The target was the bacterial ribonuclease VapC.

Target sequence: MSIRYLVDTNILSEPTRPEPDPKVMQRLKHERHQIATASVVWHELLFGCQRLPLSRRRSQIEAYFQNLLQSGLLVLPYTQPAAEWHATERVRLTAMGQTPAFADGMIAATAFQHELVLVTRNVDDFTGFSGLQIENWFE

Starting nanobody, numbered sequentially along the chain: QVQLQESGGGLVQPGGSLRLSCAASGFTSSIIMMRWYRQAPGEEREFVAFIRSEDGTSNYADSVKGRFTISRDNGKNTLYLQMNSLKPEDTAVYFCVAITSRLRSSWGQGTQVTVSS

A model of the two together, with the target as the first chain:
Amino acid sequence: MSIRYLVDTNILSEPTRPEPDPKVMQRLKHERHQIATASVVWHELLFGCQRLPLSRRRSQIEAYFQNLLQSGLLVLPYTQPAAEWHATERVRLTAMGQTPAFADGMIAATAFQHELVLVTRNVDDFTGFSGLQIENWFE
Amino acid sequence: QVQLQESGGGLVQPGGSLRLSCAASGFTSSIIMMRWYRQAPGEEREFVAFIRSEDGTSNYADSVKGRFTISRDNGKNTLYLQMNSLKPEDTAVYFCVAITSRLRSSWGQGTQVTVSS
């Protein structure tokens, strides 16, 4: 099966929540071999975990991240082609008064470069980018 | 276009061993991950194992863990699956899959493994 989905931080972090959404959990399991993420998403996951105080909870989240890597999750780099598209889109959106967060632009550019469906809870953060296919697995 | 050729399948008794090979050729983008899948008659295709090209990280489906070993040669053009302690439920067509840096997947034609007493 080909890689189809680029999942953002809120999707990958969902299993670490106290009451994970069952639809998201089912999709993550079912599509697990078709999923990639962006390096900036991996950064955000690690940052969010490492700012927690040491605890059993933090250790459980760290174990989950190890299981993600061991399950074959592809973490895609921010490349020169992605940066070129991102810069052009950022100029266009800034001219419209709609400058996106830089991290969101990196995520969008990675999804666009590889023709992946961007999976996010925050669809509105990404609708300004040209040519993205977007899904919300919470819906 | 990546071309994949599996070999090494056959008929084996329970408890026996087989070694599958998958030779890759024709690729113009680097291969970043290789996987084994299997499909029994009337069943959906099932993940078996993966190996990541960059660091050799590998893992297995729970049903084969401890019995199967994925590896590849130093030239990185041939993928192997060593299957030990085979069981009748391992009977399936086994497929090799390569994923390139452009995230394109290529599939082999498959090799039959039959475990029968």

All structures and binding effects here were predicted by a model, so experiments might show something different.

The binder with E54->D and T57->S, both in CDR2, was predicted to underperform the reference, initially the starting nanobody. E54 had made no lasting contact, while T57 had grazed target L69 and Q70. Both side chains became shorter, and the mutant could not be placed reliably, leaving the responsible change unclear.

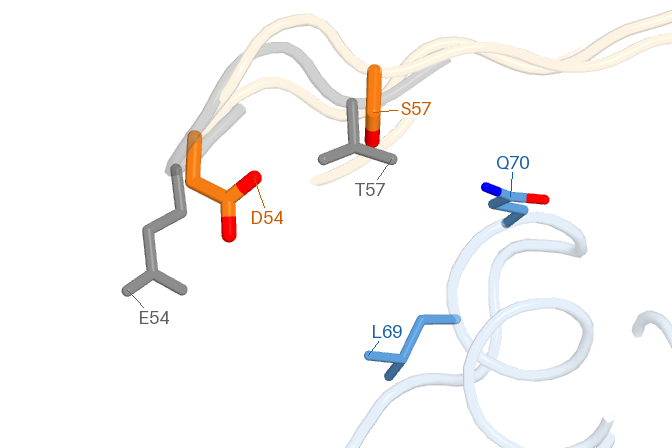
Binder changes T57->S and E54->D near target L69 and Q70, with old side chains in gray, new ones in orange and target residues in blue. Only one of the repeated predictions is pictured each time, with dashes for its possible hydrogen bonds; some don't hold up in repeat predictions, and the text doesn't count them.

The predicted interface with F50->P, in CDR2, was likely worse than that of the reference. The phenylalanine had rested against target Q70, S71 and G72, where a helix runs into a loop. No trustworthy complex emerged with proline, which has little reach and may have distorted the binder's backbone.

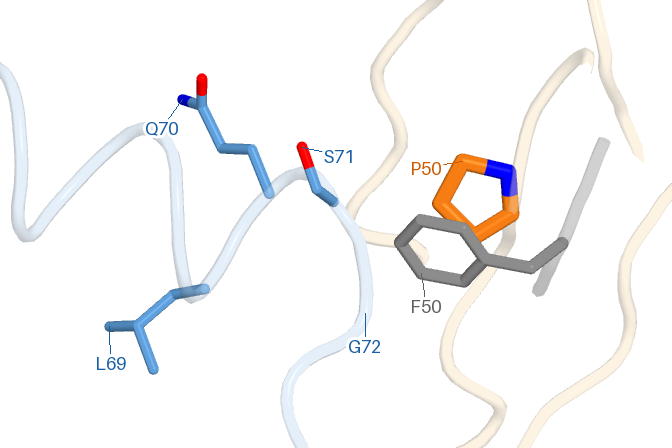
Binder F50->P beside target Q70, S71 and G72.

L103->F with S105->G, both in CDR3, appeared to impair predicted binding. L103 had nestled among target I3, L76, H114 and L116, a largely hydrophobic patch, and S105 had hydrogen-bonded to the backbone of target M1. The mutant's position was uncertain. A rigid ring might have fitted poorly, or glycine might have loosened the loop.

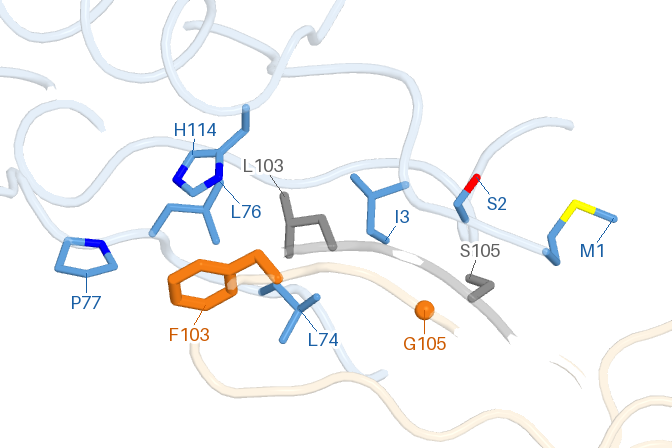
Binder L103->F and S105->G near target M1, I3, L76 and H114.

With M33->Q in CDR1 and T57->R included, the binder was expected to fall short of the reference. Binder M33 had lain against target G72 and L74. Glutamine made that position polar, while arginine put a long, charged chain near target Q70. Either could have hurt, and no dependable arrangement was found.

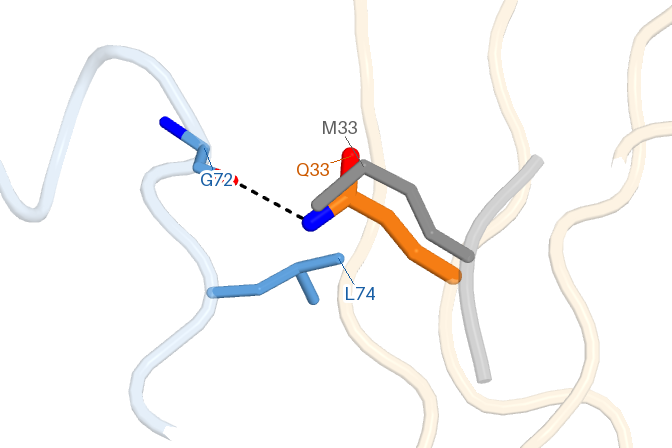
Binder M33->Q beside target G72 and L74.

The binder with T57->V and S58->N, in CDR2, was predicted to outbind the reference. Valine, shaped like threonine but with a methyl in place of the hydroxyl, turned a glancing contact into packing against target Q70. N58 brushed Q70, whereas serine had made no consistent contact. Closer packing plausibly helped, although the changes were not separated. Both entered the reference.

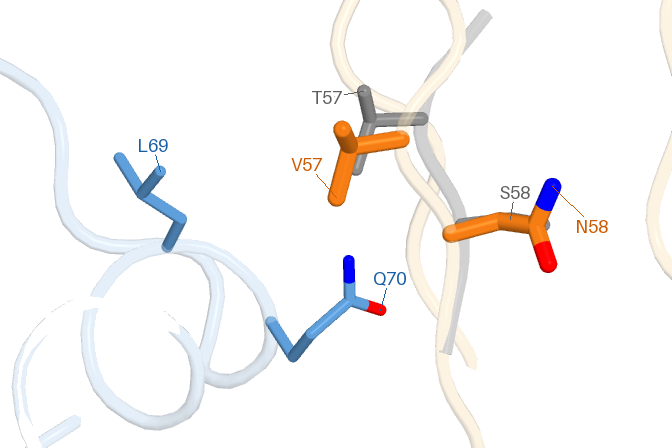
Binder T57->V and S58->N beside target L69 and Q70.

The modelled interface with F50->N and, in CDR3, S101->L was likely far worse than that of the reference. Asparagine replaced the nonpolar surface facing target Q70, S71 and G72 with a small amide, and leucine added bulk where serine had skimmed target H114. With no reliable complex, neither could be singled out.

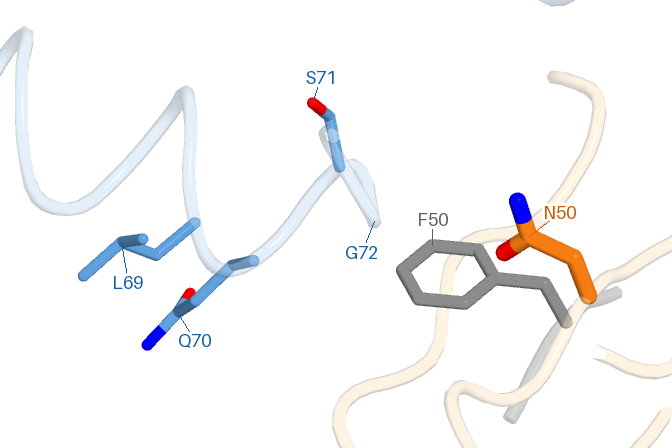
Binder F50->N beside target Q70, S71 and G72.

M33->Q with the CDR3 change T100->N appeared to weaken predicted binding. Q33 hydrogen-bonded to the backbone of target G72, replacing methionine's packing on G72 and L74, while position 100 still lacked a stable contact. Binder R104 gained a salt bridge to target E115, and binder N59 leaned on target Q70. However, binder R52 lost its hydrogen bonds to the backbone of target L69 and L73, and binder V57 left Q70. The new interactions apparently did not repay those losses.

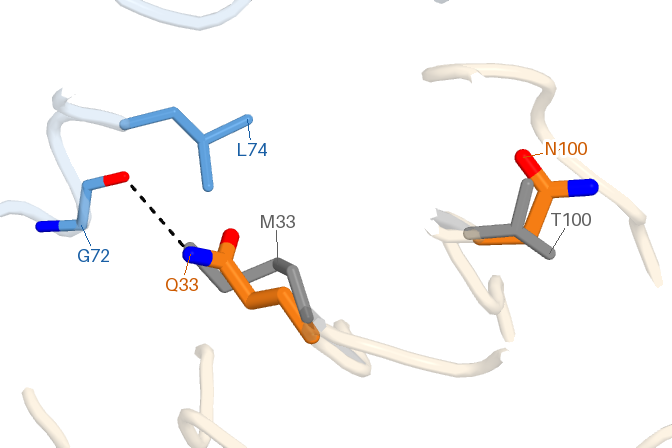
Binder M33->Q and T100->N, with target G72 and L74.

As long as it carried F50->L, the binder was expected to outbind the reference by a wide margin. Leucine only grazed target H33, S71 and G72, yet binder R52 now packed against target L74, and binder N59 against target S71. A smaller, still hydrophobic side chain may have let its neighbours settle closer, showing why a change should be judged across the whole interface. L50 was carried forward.

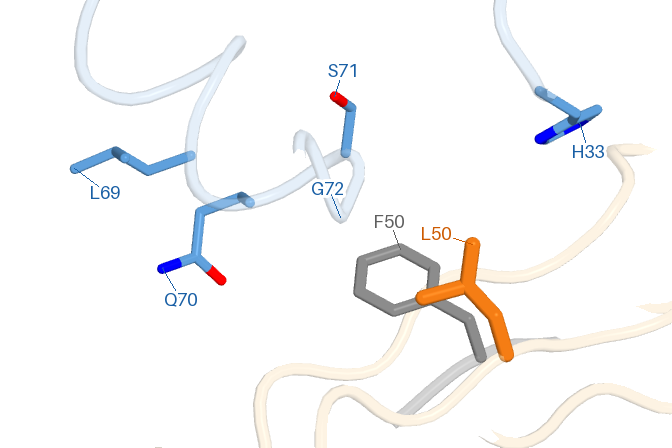
Binder F50->L near target H33, Q70, S71 and G72.

The binder with I99->L and S105->K, in CDR3, was predicted to underperform the reference badly. I99 had lightly touched target M1, and S105 had brushed target M1 and S2. The mutant had no convincing placement. Lysine's length and charge near the target's amino terminus, or altered branching at 99, might have been responsible.

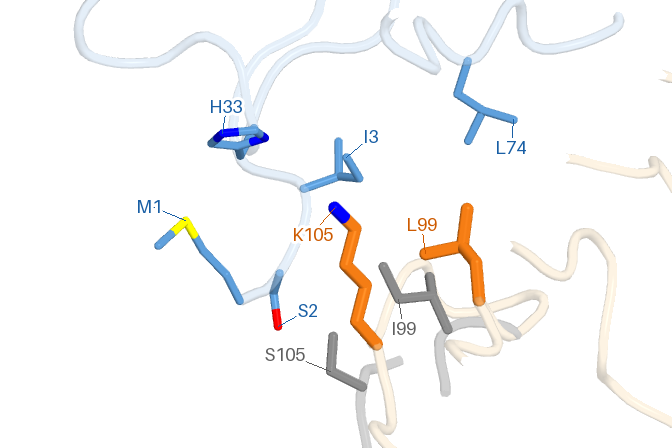
Binder S105->K and I99->L near target M1, S2 and I3.

The predicted interface with R35->L, in CDR1, was likely much poorer than that of the reference. Arginine had both packed against target H33 and hydrogen-bonded to its backbone. Leucine is shorter and its side chain cannot donate that bond, which probably explained the lack of a well-defined complex.

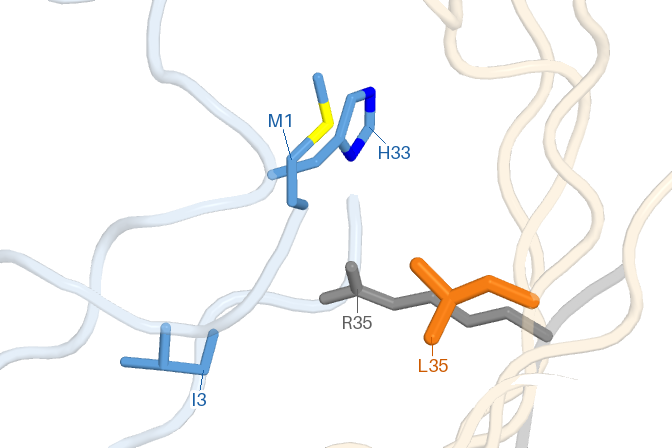
Binder R35->L near target M1, I3 and H33.

L50->P appeared to impair predicted binding severely, and the mutant could not be positioned with certainty. Leucine's contacts with target H33, S71 and G72 had been light, so their loss seemed an incomplete explanation. Proline lacks a backbone NH and may again have disturbed the strand supporting CDR2.

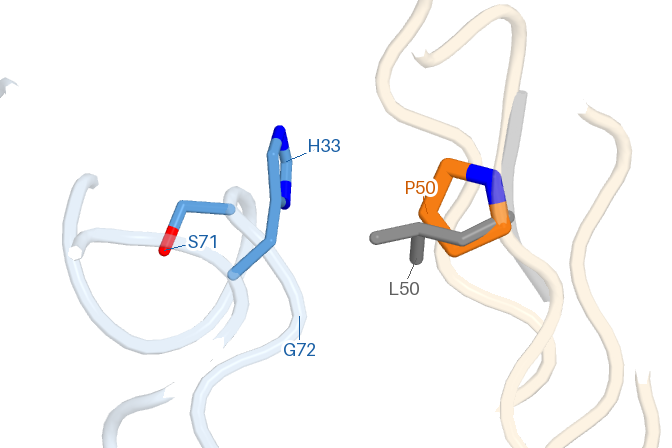
Binder L50->P, overlaid on the earlier design's pose, near target H33, S71 and G72.

With S101->D and S105->T included, the binder was expected to surpass the reference. D101 skimmed target H114, and T105 skimmed target M1 and S2, just as the serines had. The contacts therefore did not explain the gain or reveal which change mattered. Both joined the reference.

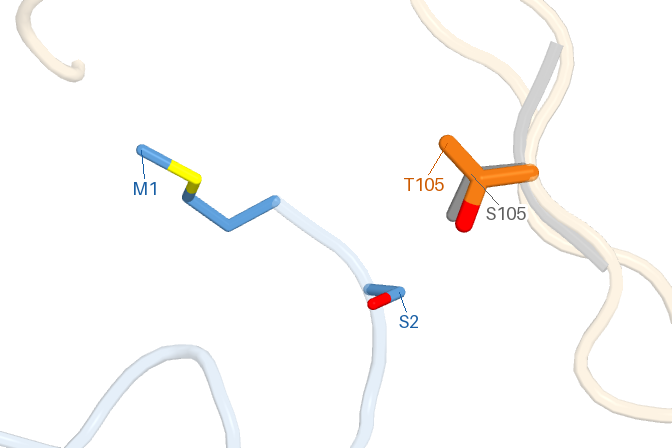
Binder S105->T beside target M1 and S2.

The binder with R52->A, in CDR2, was predicted to fall far behind the reference. Arginine had hydrogen-bonded to the backbone of target L69 and L73 while lying against G72 and L74. Its guanidinium group suits the carbonyls often exposed where a helix ends. Alanine offered neither reach nor side-chain donors, a likely reason that no credible complex formed.

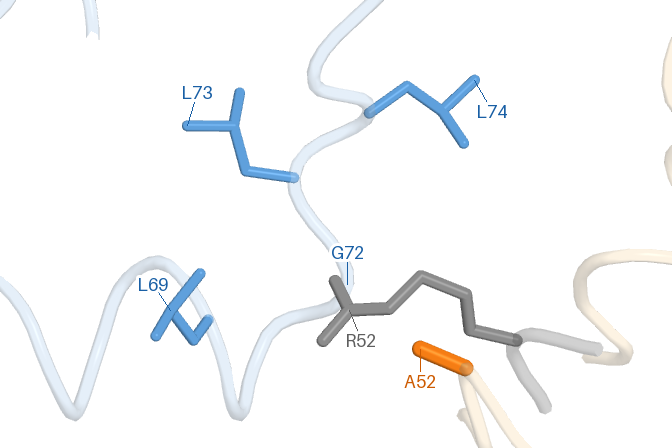
Binder R52->A beside target L69, G72, L73 and L74.

The modelled interface with R52->H and L103->Y was likely far worse than that of the reference, and its geometry was uncertain. Histidine was probably too short to reproduce arginine's bonds to target L69 and L73. Tyrosine brought a bulky, polar-tipped ring to the patch around target I3, L76, H114 and L116. Their individual costs were unresolved.

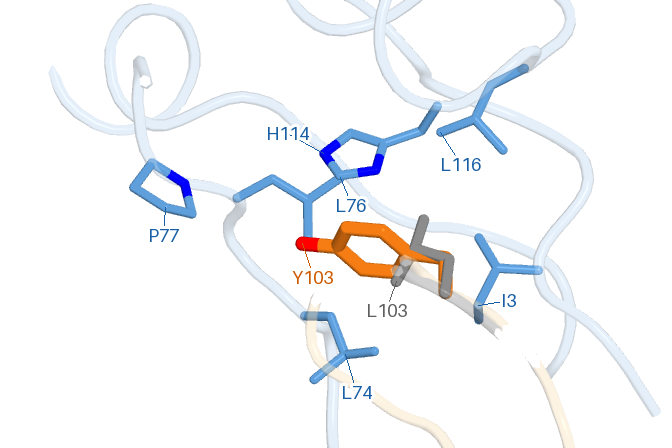
Binder L103->Y, overlaid on the earlier design's pose, near target I3, L76, H114 and L116.

V57->A appeared to reduce predicted binding sharply. Alanine still packed against target Q70, but binder L50 lost its packing on target G72, binder R52 its packing on target L74, and binder N59 its hydrogen bond to the Q70 backbone. Valine's branched shape thus seemed to hold the surrounding CDR2 contacts in place.

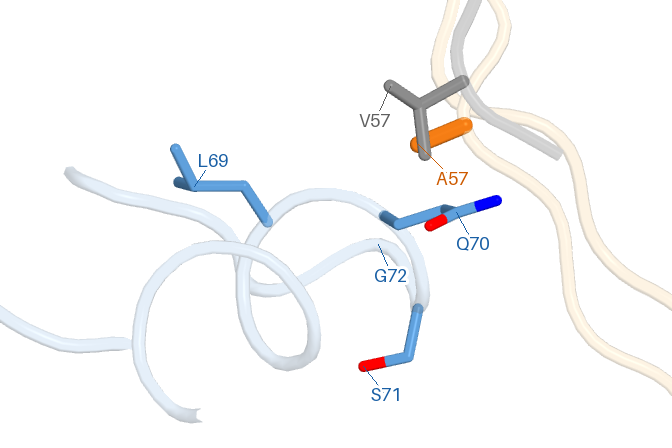
Binder V57->A near target L69, Q70, S71 and G72.

With L50->F and L103->I included, the binder was expected to trail the reference by a long way. Phenylalanine spread over target Q70, S71 and G72, where leucine had packed only on G72. Isoleucine kept target I3, L76 and H114 but missed L116. Binder R35 also lost its packing on target H33, binder framework residue Y37 its packing on target M1, and binder R52 its bond to target L69. Restoring the ring reversed an earlier gain and probably contributed, leaving isoleucine's share uncertain.

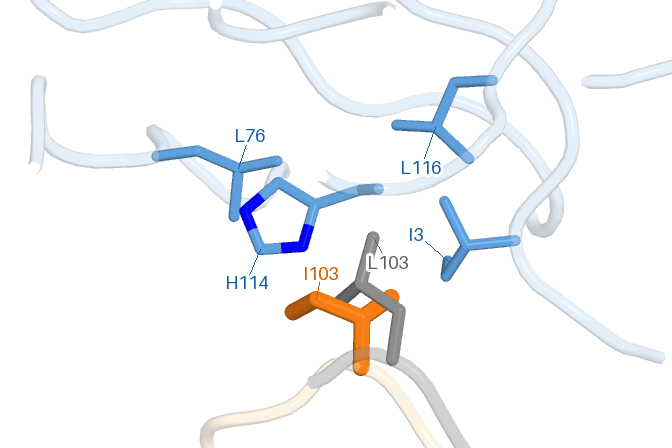
Binder L103->I among target I3, L76, H114 and L116.

The best design overall carried F50->L, T57->V, S58->N, S101->D and S105->T. It had a confidently modelled interface and was predicted to bind far better than the starting nanobody.

Final sequence: QVQLQESGGGLVQPGGSLRLSCAASGFTSSIIMMRWYRQAPGEEREFVALIRSEDGVNNYADSVKGRFTISRDNGKNTLYLQMNSLKPEDTAVYFCVAITDRLRTSWGQGTQVTVSS

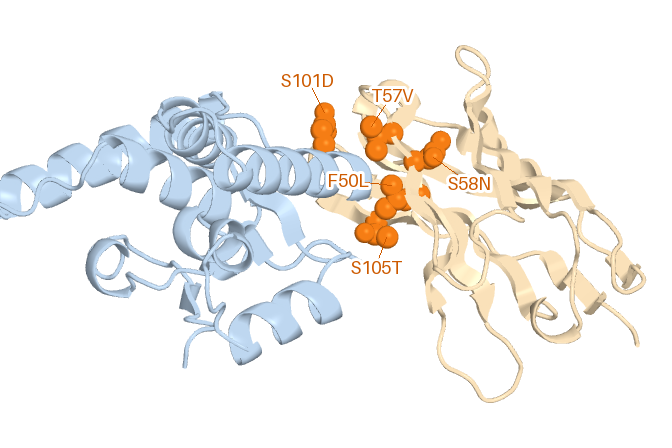
The whole final complex, with the target in pale blue, the binder in pale orange and side chains that differ from the start as orange spheres.

The predictions favored a binder that paired hydrogen bonds to the target's backbone with closely fitted nonpolar side chains. Binder R52 bonded to target L69 and L73, and binder R35 to target H33, and both positions seemed to need arginine's reach and donors. Binder N59 and Y37 added backbone bonds to target Q70 and M1, although neither was varied.

For packing, the predictions favored a medium-sized hydrophobe, leucine, at binder position 50 against target G72, and branched valine at 57 against target Q70. Binder I32 and M33 covered target L74, and binder F47 met target H33. Binder L103 fitted among target I3, L76, H114 and L116; its replacements all fared worse, though always alongside another change. N58, D101 and T105 came in through favorable pairs, with their individual value unknown.

The clearest things to avoid were proline or phenylalanine at 50, alanine at 57, and giving up either arginine. Glutamine at 33 and aromatic rings at 103 were also suspect, on evidence from paired changes only. Throughout, a new contact counted for little in the predictions if it came at the expense of those around it.